# Substitutions in a minibinder against RadC

The starting design, a 73-residue helical minibinder, covered a largely hydrophobic, helical surface edged with charged side chains on the DNA repair protein RadC from Lachnospiraceae.

Target sequence: MRSFNALLTESSANRECFPYERFLAYGPESLTDTELLAIIIRTGSNCNSPVDIAGQIMDLGIGKEKGLNSLFSLTLDELMSIHGIGQIKAVKLKCIAEIAKRMSSQTRGELLNCNNPSDVADYFMEKLRHEEQEKTILLCLDNKLNLIEECLLSIGTVNSASLSPRDVFMRALKCGASNIILLHNHPTGDPSPSKADVIVTNKISESGIMLDIRLQDHIIIGDRSYCSLREKDLLWQ

Starting binder: MSIEAAVAMGMEIFPRYFTERQIRRIAREFQAEAEEFGIKMSPARMMHRLMLVLLKLAERKERDRAAGIPPDD

Backbone model:
């Protein structure tokens, strides 16, 4: 009969020493975020083990960007500042961030309900916060506010010349939308609406009321932040 | 539904497909049909349905142009 102390010692050794074996025994859920990165890094340097390197990556982020999210914001040069990360490893780490971004986008095949501005912003945040140009996207919704279709309306600064009721409602009519949301990003990272954003939004809202195709919101994506014109009482209904 | 509001909306959405006179005629016919059959709906809902009629006609104009069929007078 095994002693209680022998059983505890065996369990502790398995969890502490060999994340690869712990993965095989108990699955990926048994690993810390640091250990997941360490397995992918595989090798260290004379000065840094793979776990040491993974820990340094996770600590390079600032504020909300600490941990695994640091991979989204760190540049190749910042990653290579860590002893043991060369160009090849830095490129691989950025590929992991890109894969995660694309995997998040693929879950859009499930219905997105757009009743809550924060859910819409979370759904589009990673795609839009990195864009170098302003993009305006029309979200076409059904009667229950489920997303039917995303329509790219324009690239460039929002104004009456670049965003018109014609383009909005032509596309909304084609997809059978009964509700719409306007979505765009500010490459500066500041999601605050301009005067032009408010004026154009409310012009479209007026036409939507007349057409029984309601503009539910205009959401502006910044760097890890958003502004909902509905939440700010800037959408006059 | 105001006929002049329908003309303004139709010219906003479909400026390349119709004249104001064409939209006014279509809007009057649509509204007269709705009244004849006793169809009750809000002005906004009537506007929406009229714009769907204009969309269908605009799509037909596009198909006819691509096939070389001359426009109707």
């Amino acid at each position: 009969m095994r002693s209680f102390n022998a059983l505890l010692t065996e369990s502790s050794a398995n969890r502490e020493c060999f994340p690869y074996e712990r993965f095989l025994a108990y699955g990926p859920e048994s690993l810390t975020d640091t250990e997941l990165l360490a397995i992918i890094i595989r090798t260290g340097s004379n000065c840094n083990s793979p776990v040491d390197i993974a820990g340094q990556i996770m600590d390079l982020g600032i504020g909300k960007e600490k941990g695994l999210n640091s991979l989204f914001s760190l540049t190749l040069d910042e990653l290579m500042s860590i002893h043991g990360i060369g160009q090849i490893k830095a490129v691989k780490l950025k590929c992991i961030a890109e894969i995660a971004k694309r995997m998040s986008s693929q879950t859009r095949g499930e219905l997105l309900n757009c009743n809550n501005p924060s859910d819409v912003a979370d759904y589009f945040m990673e795609k839009l916060r990195h864009e170098e140009q302003e993009k305006t996207i029309l979200l076409c919704l059904d009667n229950k506010l489920n997303l039917i279709e995303e329509c790219l309306l324009s690239i460039g600064t929002v104004n009456s010349a670049s965003l018109s009721p014609r383009d909005v409602f032509m596309r909304a009519l084609k997809c059978g939308a009964s509700n719409i949301i306007l979505l765009h990003n500010h490459p500066t990272g500041d999601p605050s609406p301009s005067k032009a954003d408010v004026i154009v939004t409310n012009k479209i809202s007026e036409s939507g009321i007349m057409l029984d195709i309601r503009l539910q919101d205009h959401i502006i994506i910044g760097d890890r932040s958003y502004c909902s014109l509905r939440e700010k009482d800037l959408l006059w209904q | 539904m105001s006929i002049e509001a329908a003309v303004a909306m139709g010219m906003e959405i479909f400026p390349r497909y119709f004249t104001e006179r064409q939209i006014r005629r279509i809007a009057r016919e649509f509204q007269a049909e709705a009244e004849e059959f006793g169809i009750k709906m809000s002005p906004a809902r009537m506007m929406h349905r009229l714009m769907l009629v204009l969309l269908k006609l605009a799509e037909r104009k596009e198909r006819d142009r691509a096939a070389g069929i001359p426009p109707d007078d």

Binder helix 1 and the following loop lay against target P165, R166, F169 and M170. Helix 3 covered target L173 and K174, and both helices met the stretch around target L211. All structures and binding outcomes here were computed predictions, not measurements.

## H to F at position 48

This mutant was predicted to fall far short of the starting design. Binder H48 had rested against target L211 and I213 and hydrogen-bonded to the L211 backbone. Phenylalanine is larger and cannot make that bond, but no reliable pose emerged, leaving the cause uncertain.

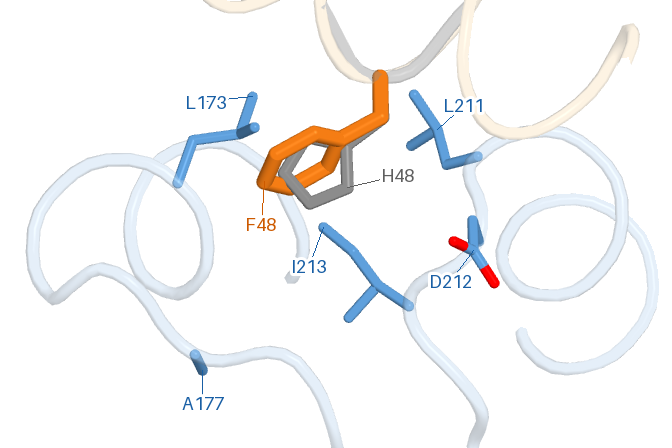
H to F at position 48, overlaid on the earlier pose near target L211 and I213, with the old side chain gray, the new orange and target residues blue. In every panel, a dashed line is a polar contact in that particular model; the text goes by what most predictions agree on, which may be fewer bonds.

## E to H at position 33

The substitution was computed to be strongly beneficial, and this mutant became the current lead. The glutamate in helix 2 had lacked a steady partner, whereas histidine lay against target F4 and Y26 and hydrogen-bonded to Y26. The pose shifted, bringing binder E29 and F30 onto target F4. A polar ring probably suited this aromatic patch better than a carboxylate.

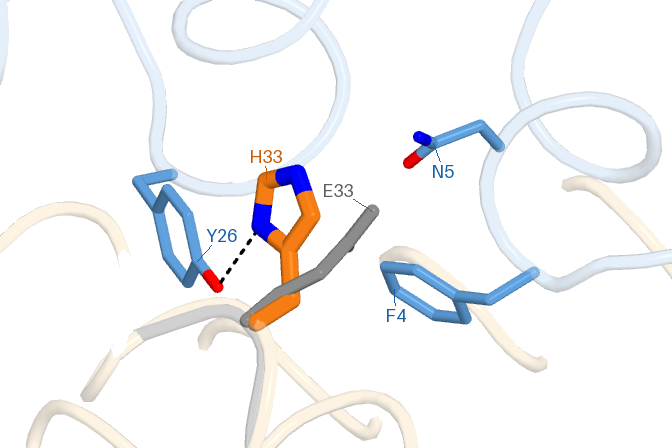
E to H at position 33 near target F4 and Y26, with the old binder overlaid on the new pose.

## K to I at position 56

This mutant was expected to match the current lead's affinity and was not kept. Isoleucine settled against target L24, which lysine had only grazed. Binder R45 lost its salt bridge to target E29, and binder R49 switched backbone partners, so gains and losses may have cancelled.

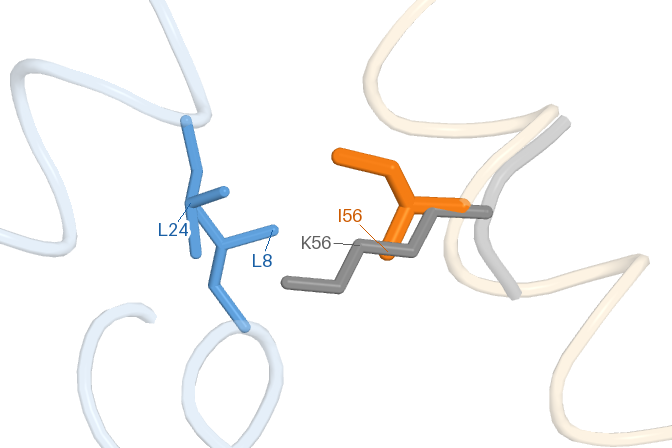
K to I at position 56, with target L8 and L24.

## R to M at position 45

The substitution seemed to diminish predicted affinity. Binder R45 had formed a salt bridge with target E29, while methionine only brushed target D212. Binder R49 took over the bridge, but the acidic surroundings apparently still favored a positive charge at position 45.

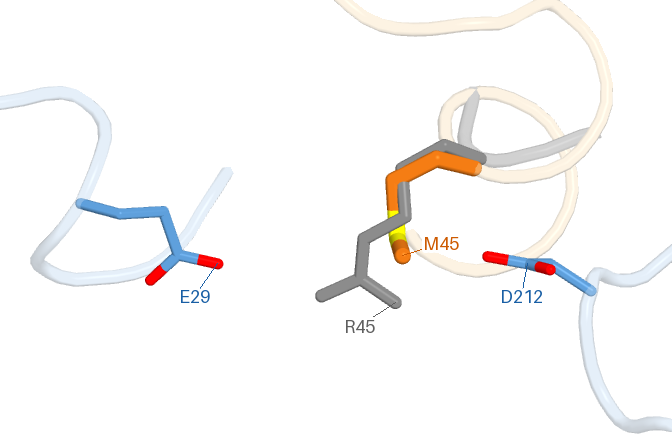
R to M at position 45, with target E29 and D212.

## P to Y at position 15

Modelled affinity fell sharply relative to the current lead. The proline had sat against target R166, and the mutant could not be placed with confidence. Proline restricts the backbone and may have held the loop after helix 1 in shape.

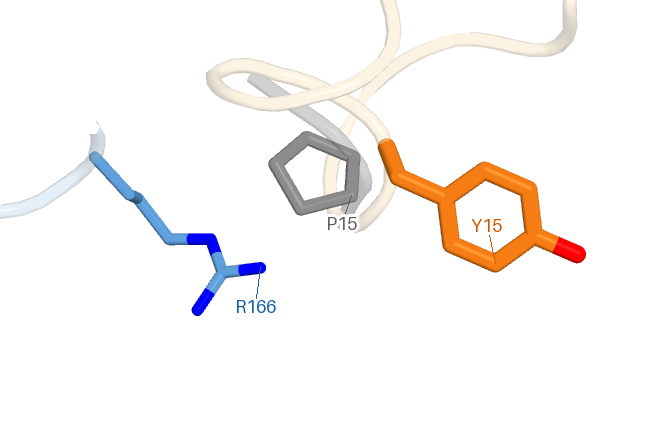
P to Y at position 15, overlaid on the earlier pose near target R166.

## I to L at position 26

This mutant performed like the current lead in the predictions and was set aside. Isoleucine had grazed target F4, and leucine grazed F4 and L7. Such light contact probably did little to distinguish the two isomers.

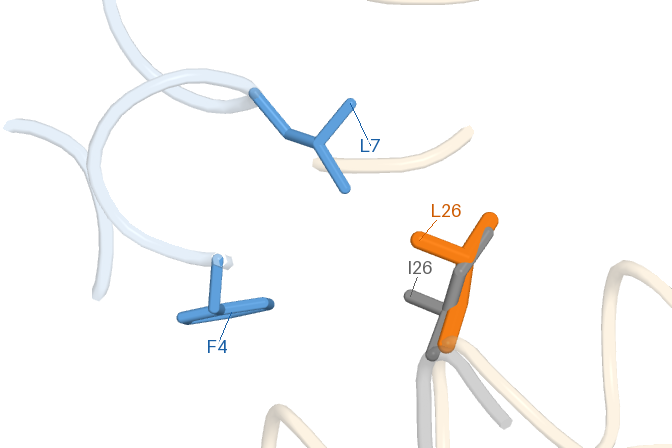
I to L at position 26, with target F4 and L7.

## Q to N at position 22

The substitution was computed to be inconsequential and was not retained. Shortening this helix 2 amide removed a faint contact with target M1, which presumably had contributed little.

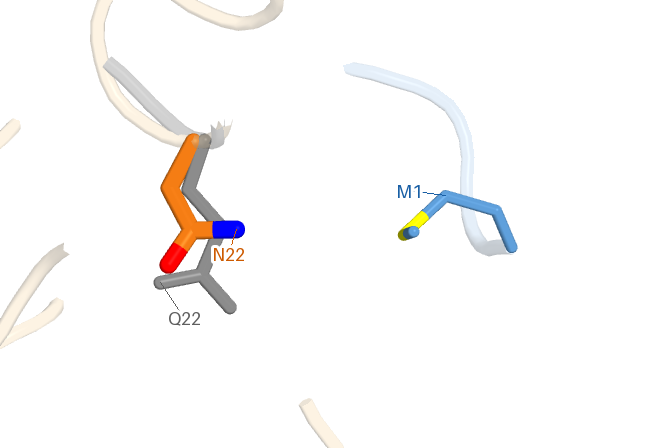
Q to N at position 22, with target M1.

## M to A at position 9

This mutant was expected to lose affinity. Methionine had reached from helix 1 to target S207, M210 and L211, whereas alanine held none of them. Binder M47 and M51 also lost contacts there, suggesting that the methionines supported one another as a hydrophobic cluster.

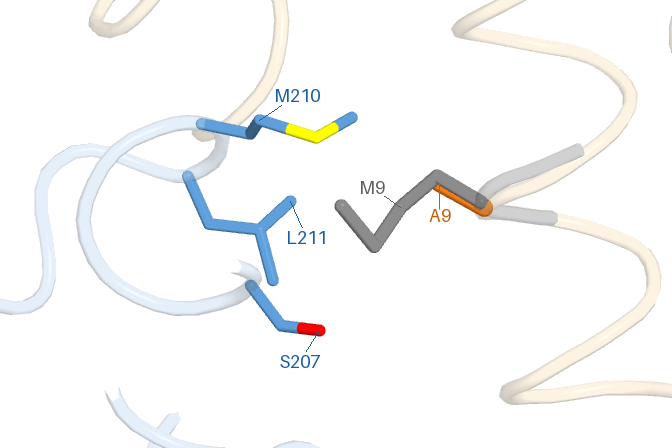
M to A at position 9, with target S207, M210 and L211.

## L to W at position 55

The substitution appeared to reduce modelled affinity greatly. Leucine had covered target L173 and K174, but tryptophan kept only K174. Binder I13 and F14 also came away from target M170, so the bulky ring on helix 3 may have prevented helix 1 from seating.

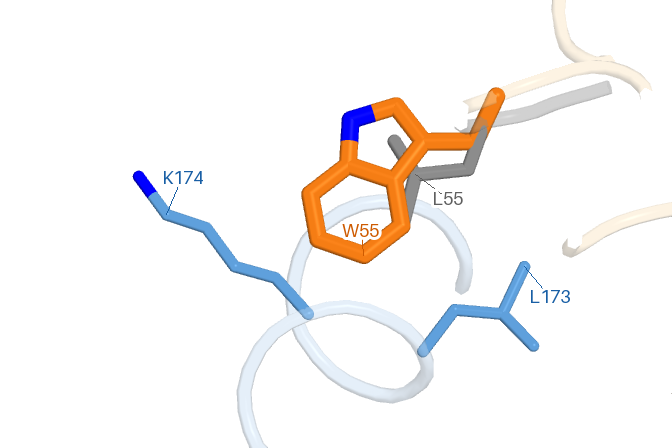
L to W at position 55, with target L173 and K174.

## L to Y at position 52

Predicted affinity stayed level, and the current lead stood. Tyrosine only skimmed target L173, where leucine had made firm contact. Binder H48 gained contact with that residue, perhaps compensating.

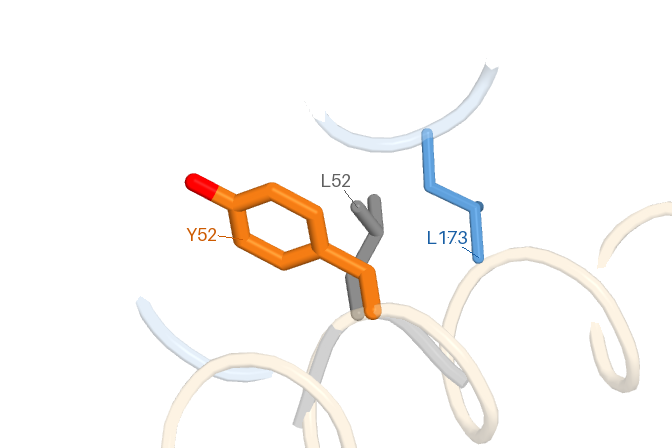
L to Y at position 52, with target L173.

## R to F at position 49

This mutant was predicted to underperform the current lead. Arginine had lain against target Y26 and hydrogen-bonded to its backbone, while phenylalanine found no lasting partner. The pose shifted, and binder E29 and F30 left target F4. The arginine may therefore have helped hold helix 2 against the aromatic patch.

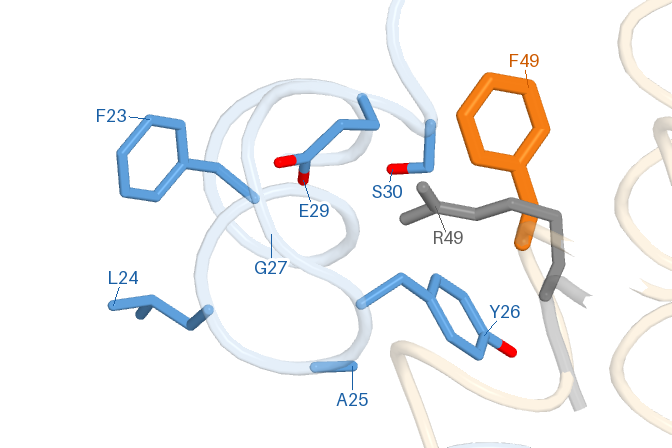
R to F at position 49, with target A25, Y26 and E29.

## E to M at position 12

The computed effect was beneficial, making this mutant the current lead. Both side chains contacted target P165, but methionine probably made a better neighbor for that nonpolar ring, since shielding a carboxylate from water is costly. Elsewhere, binder F37 lost contact with target R22.

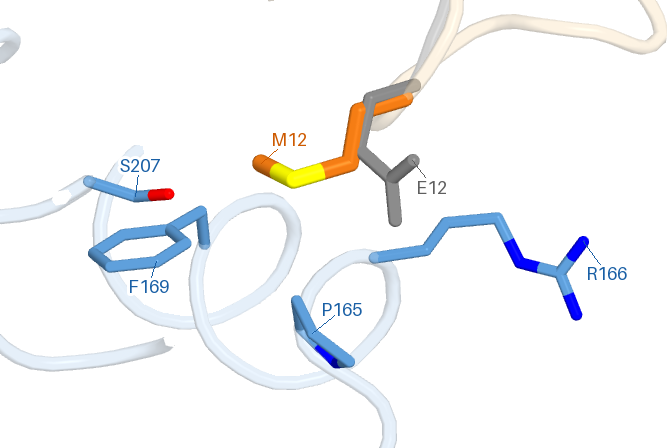
E to M at position 12, with target P165, R166 and F169.

## F to H at position 37

This mutant was expected to gain affinity and became the current lead. Phenylalanine had no stable contact in the preceding lead, whereas histidine rested against target R22. A smaller, more polar ring may have fitted better beside that charged side chain.

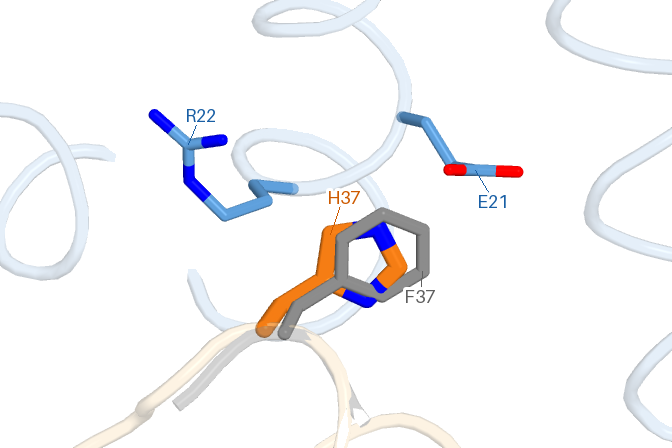
F to H at position 37, with target E21 and R22.

## M to Y at position 41

The substitution seemed to leave predicted affinity intact and was not adopted. The loop methionine had touched target Y26, while tyrosine made no steady contact. The pose moved, and binder F30 and H33 lost target F4. The contacts did not explain why this was tolerated.

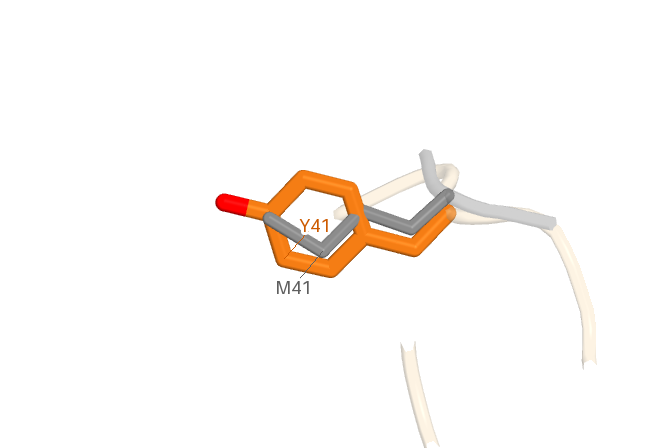
M to Y at position 41, with the old binder overlaid on the new pose.

## R to K at position 45

Modelled affinity held level, and arginine stayed. It had formed salt bridges with target E29 and D212, whereas lysine only brushed D212. Methionine had made similarly faint contact yet fared worse, so positive charge probably mattered more than a particular bridge. Binder H48 also lost its hydrogen bond to target L211, suggesting that this bond alone did not explain the preference for histidine there.

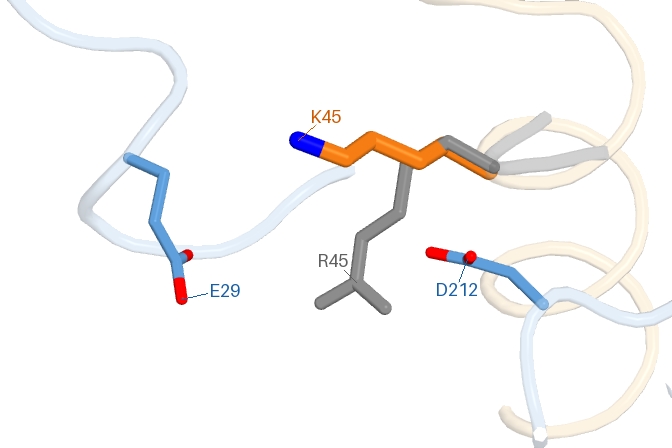
R to K at position 45, with target E29 and D212.

## M to Y at position 47

This mutant trailed the current lead in predicted binding. Methionine had pressed against target L211, but tyrosine only grazed M210 and L211. Binder M9 lost target S207 and binder M51 lost target L211, so the rigid ring probably disturbed the methionine cluster.

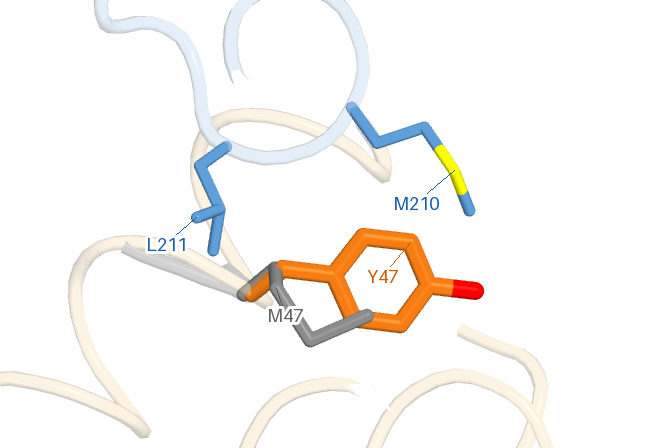
M to Y at position 47, with target M210 and L211.

## D to E at position 73

The computed effect was negligible, and aspartate was kept. Neither acidic side chain made lasting contact with the target from the binder's C terminus.

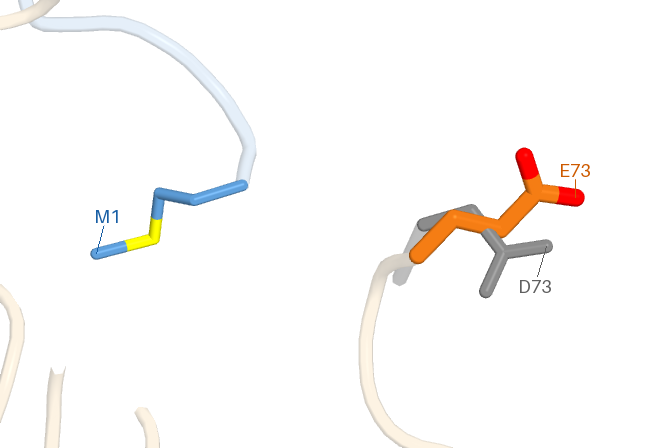
D to E at position 73, with target M1.

## The final design and what the predictions favored

The best design combined E to H at position 33, E to M at position 12 and F to H at position 37. Its predicted binding was far better than the starting design's, with a confidently modelled interface.

Final binder: MSIEAAVAMGMMIFPRYFTERQIRRIAREFQAHAEEHGIKMSPARMMHRLMLVLLKLAERKERDRAAGIPPDD

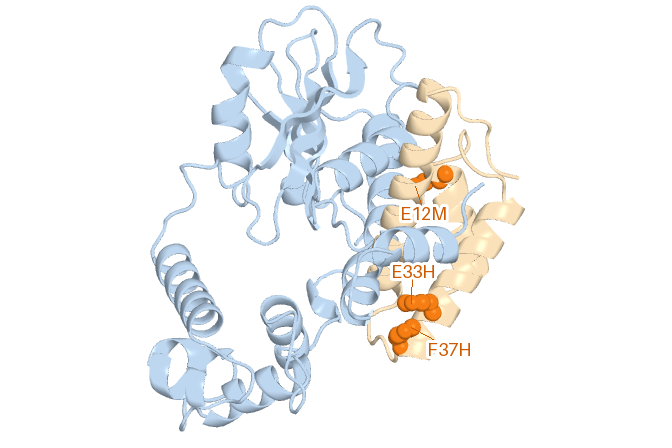
The final complex, with the target pale blue, the binder pale orange and side chains that differ from the start as orange spheres.

On the target's hydrophobic surface, the predictions favored flexible nonpolar side chains: binder M9 and M47 around target L211, binder M12 on target P165 and F169, and binder L55 on target L173. They also favored histidine at position 48 and proline at loop position 15.

Near the target's N terminus, they favored polar rings, with binder H33 against target F4 and Y26 and binder H37 beside target R22. Position 49 did better with arginine bonding to the target backbone, and position 45 with a positive charge near target E29 and D212.

The substitutions to avoid were bulky aromatics like those tried at binder positions 15, 47, 48, 49 and 55, truncation at 9 and loss of charge at 45. Those tried at 22, 26, 41, 52, 56 and 73 made little predicted difference.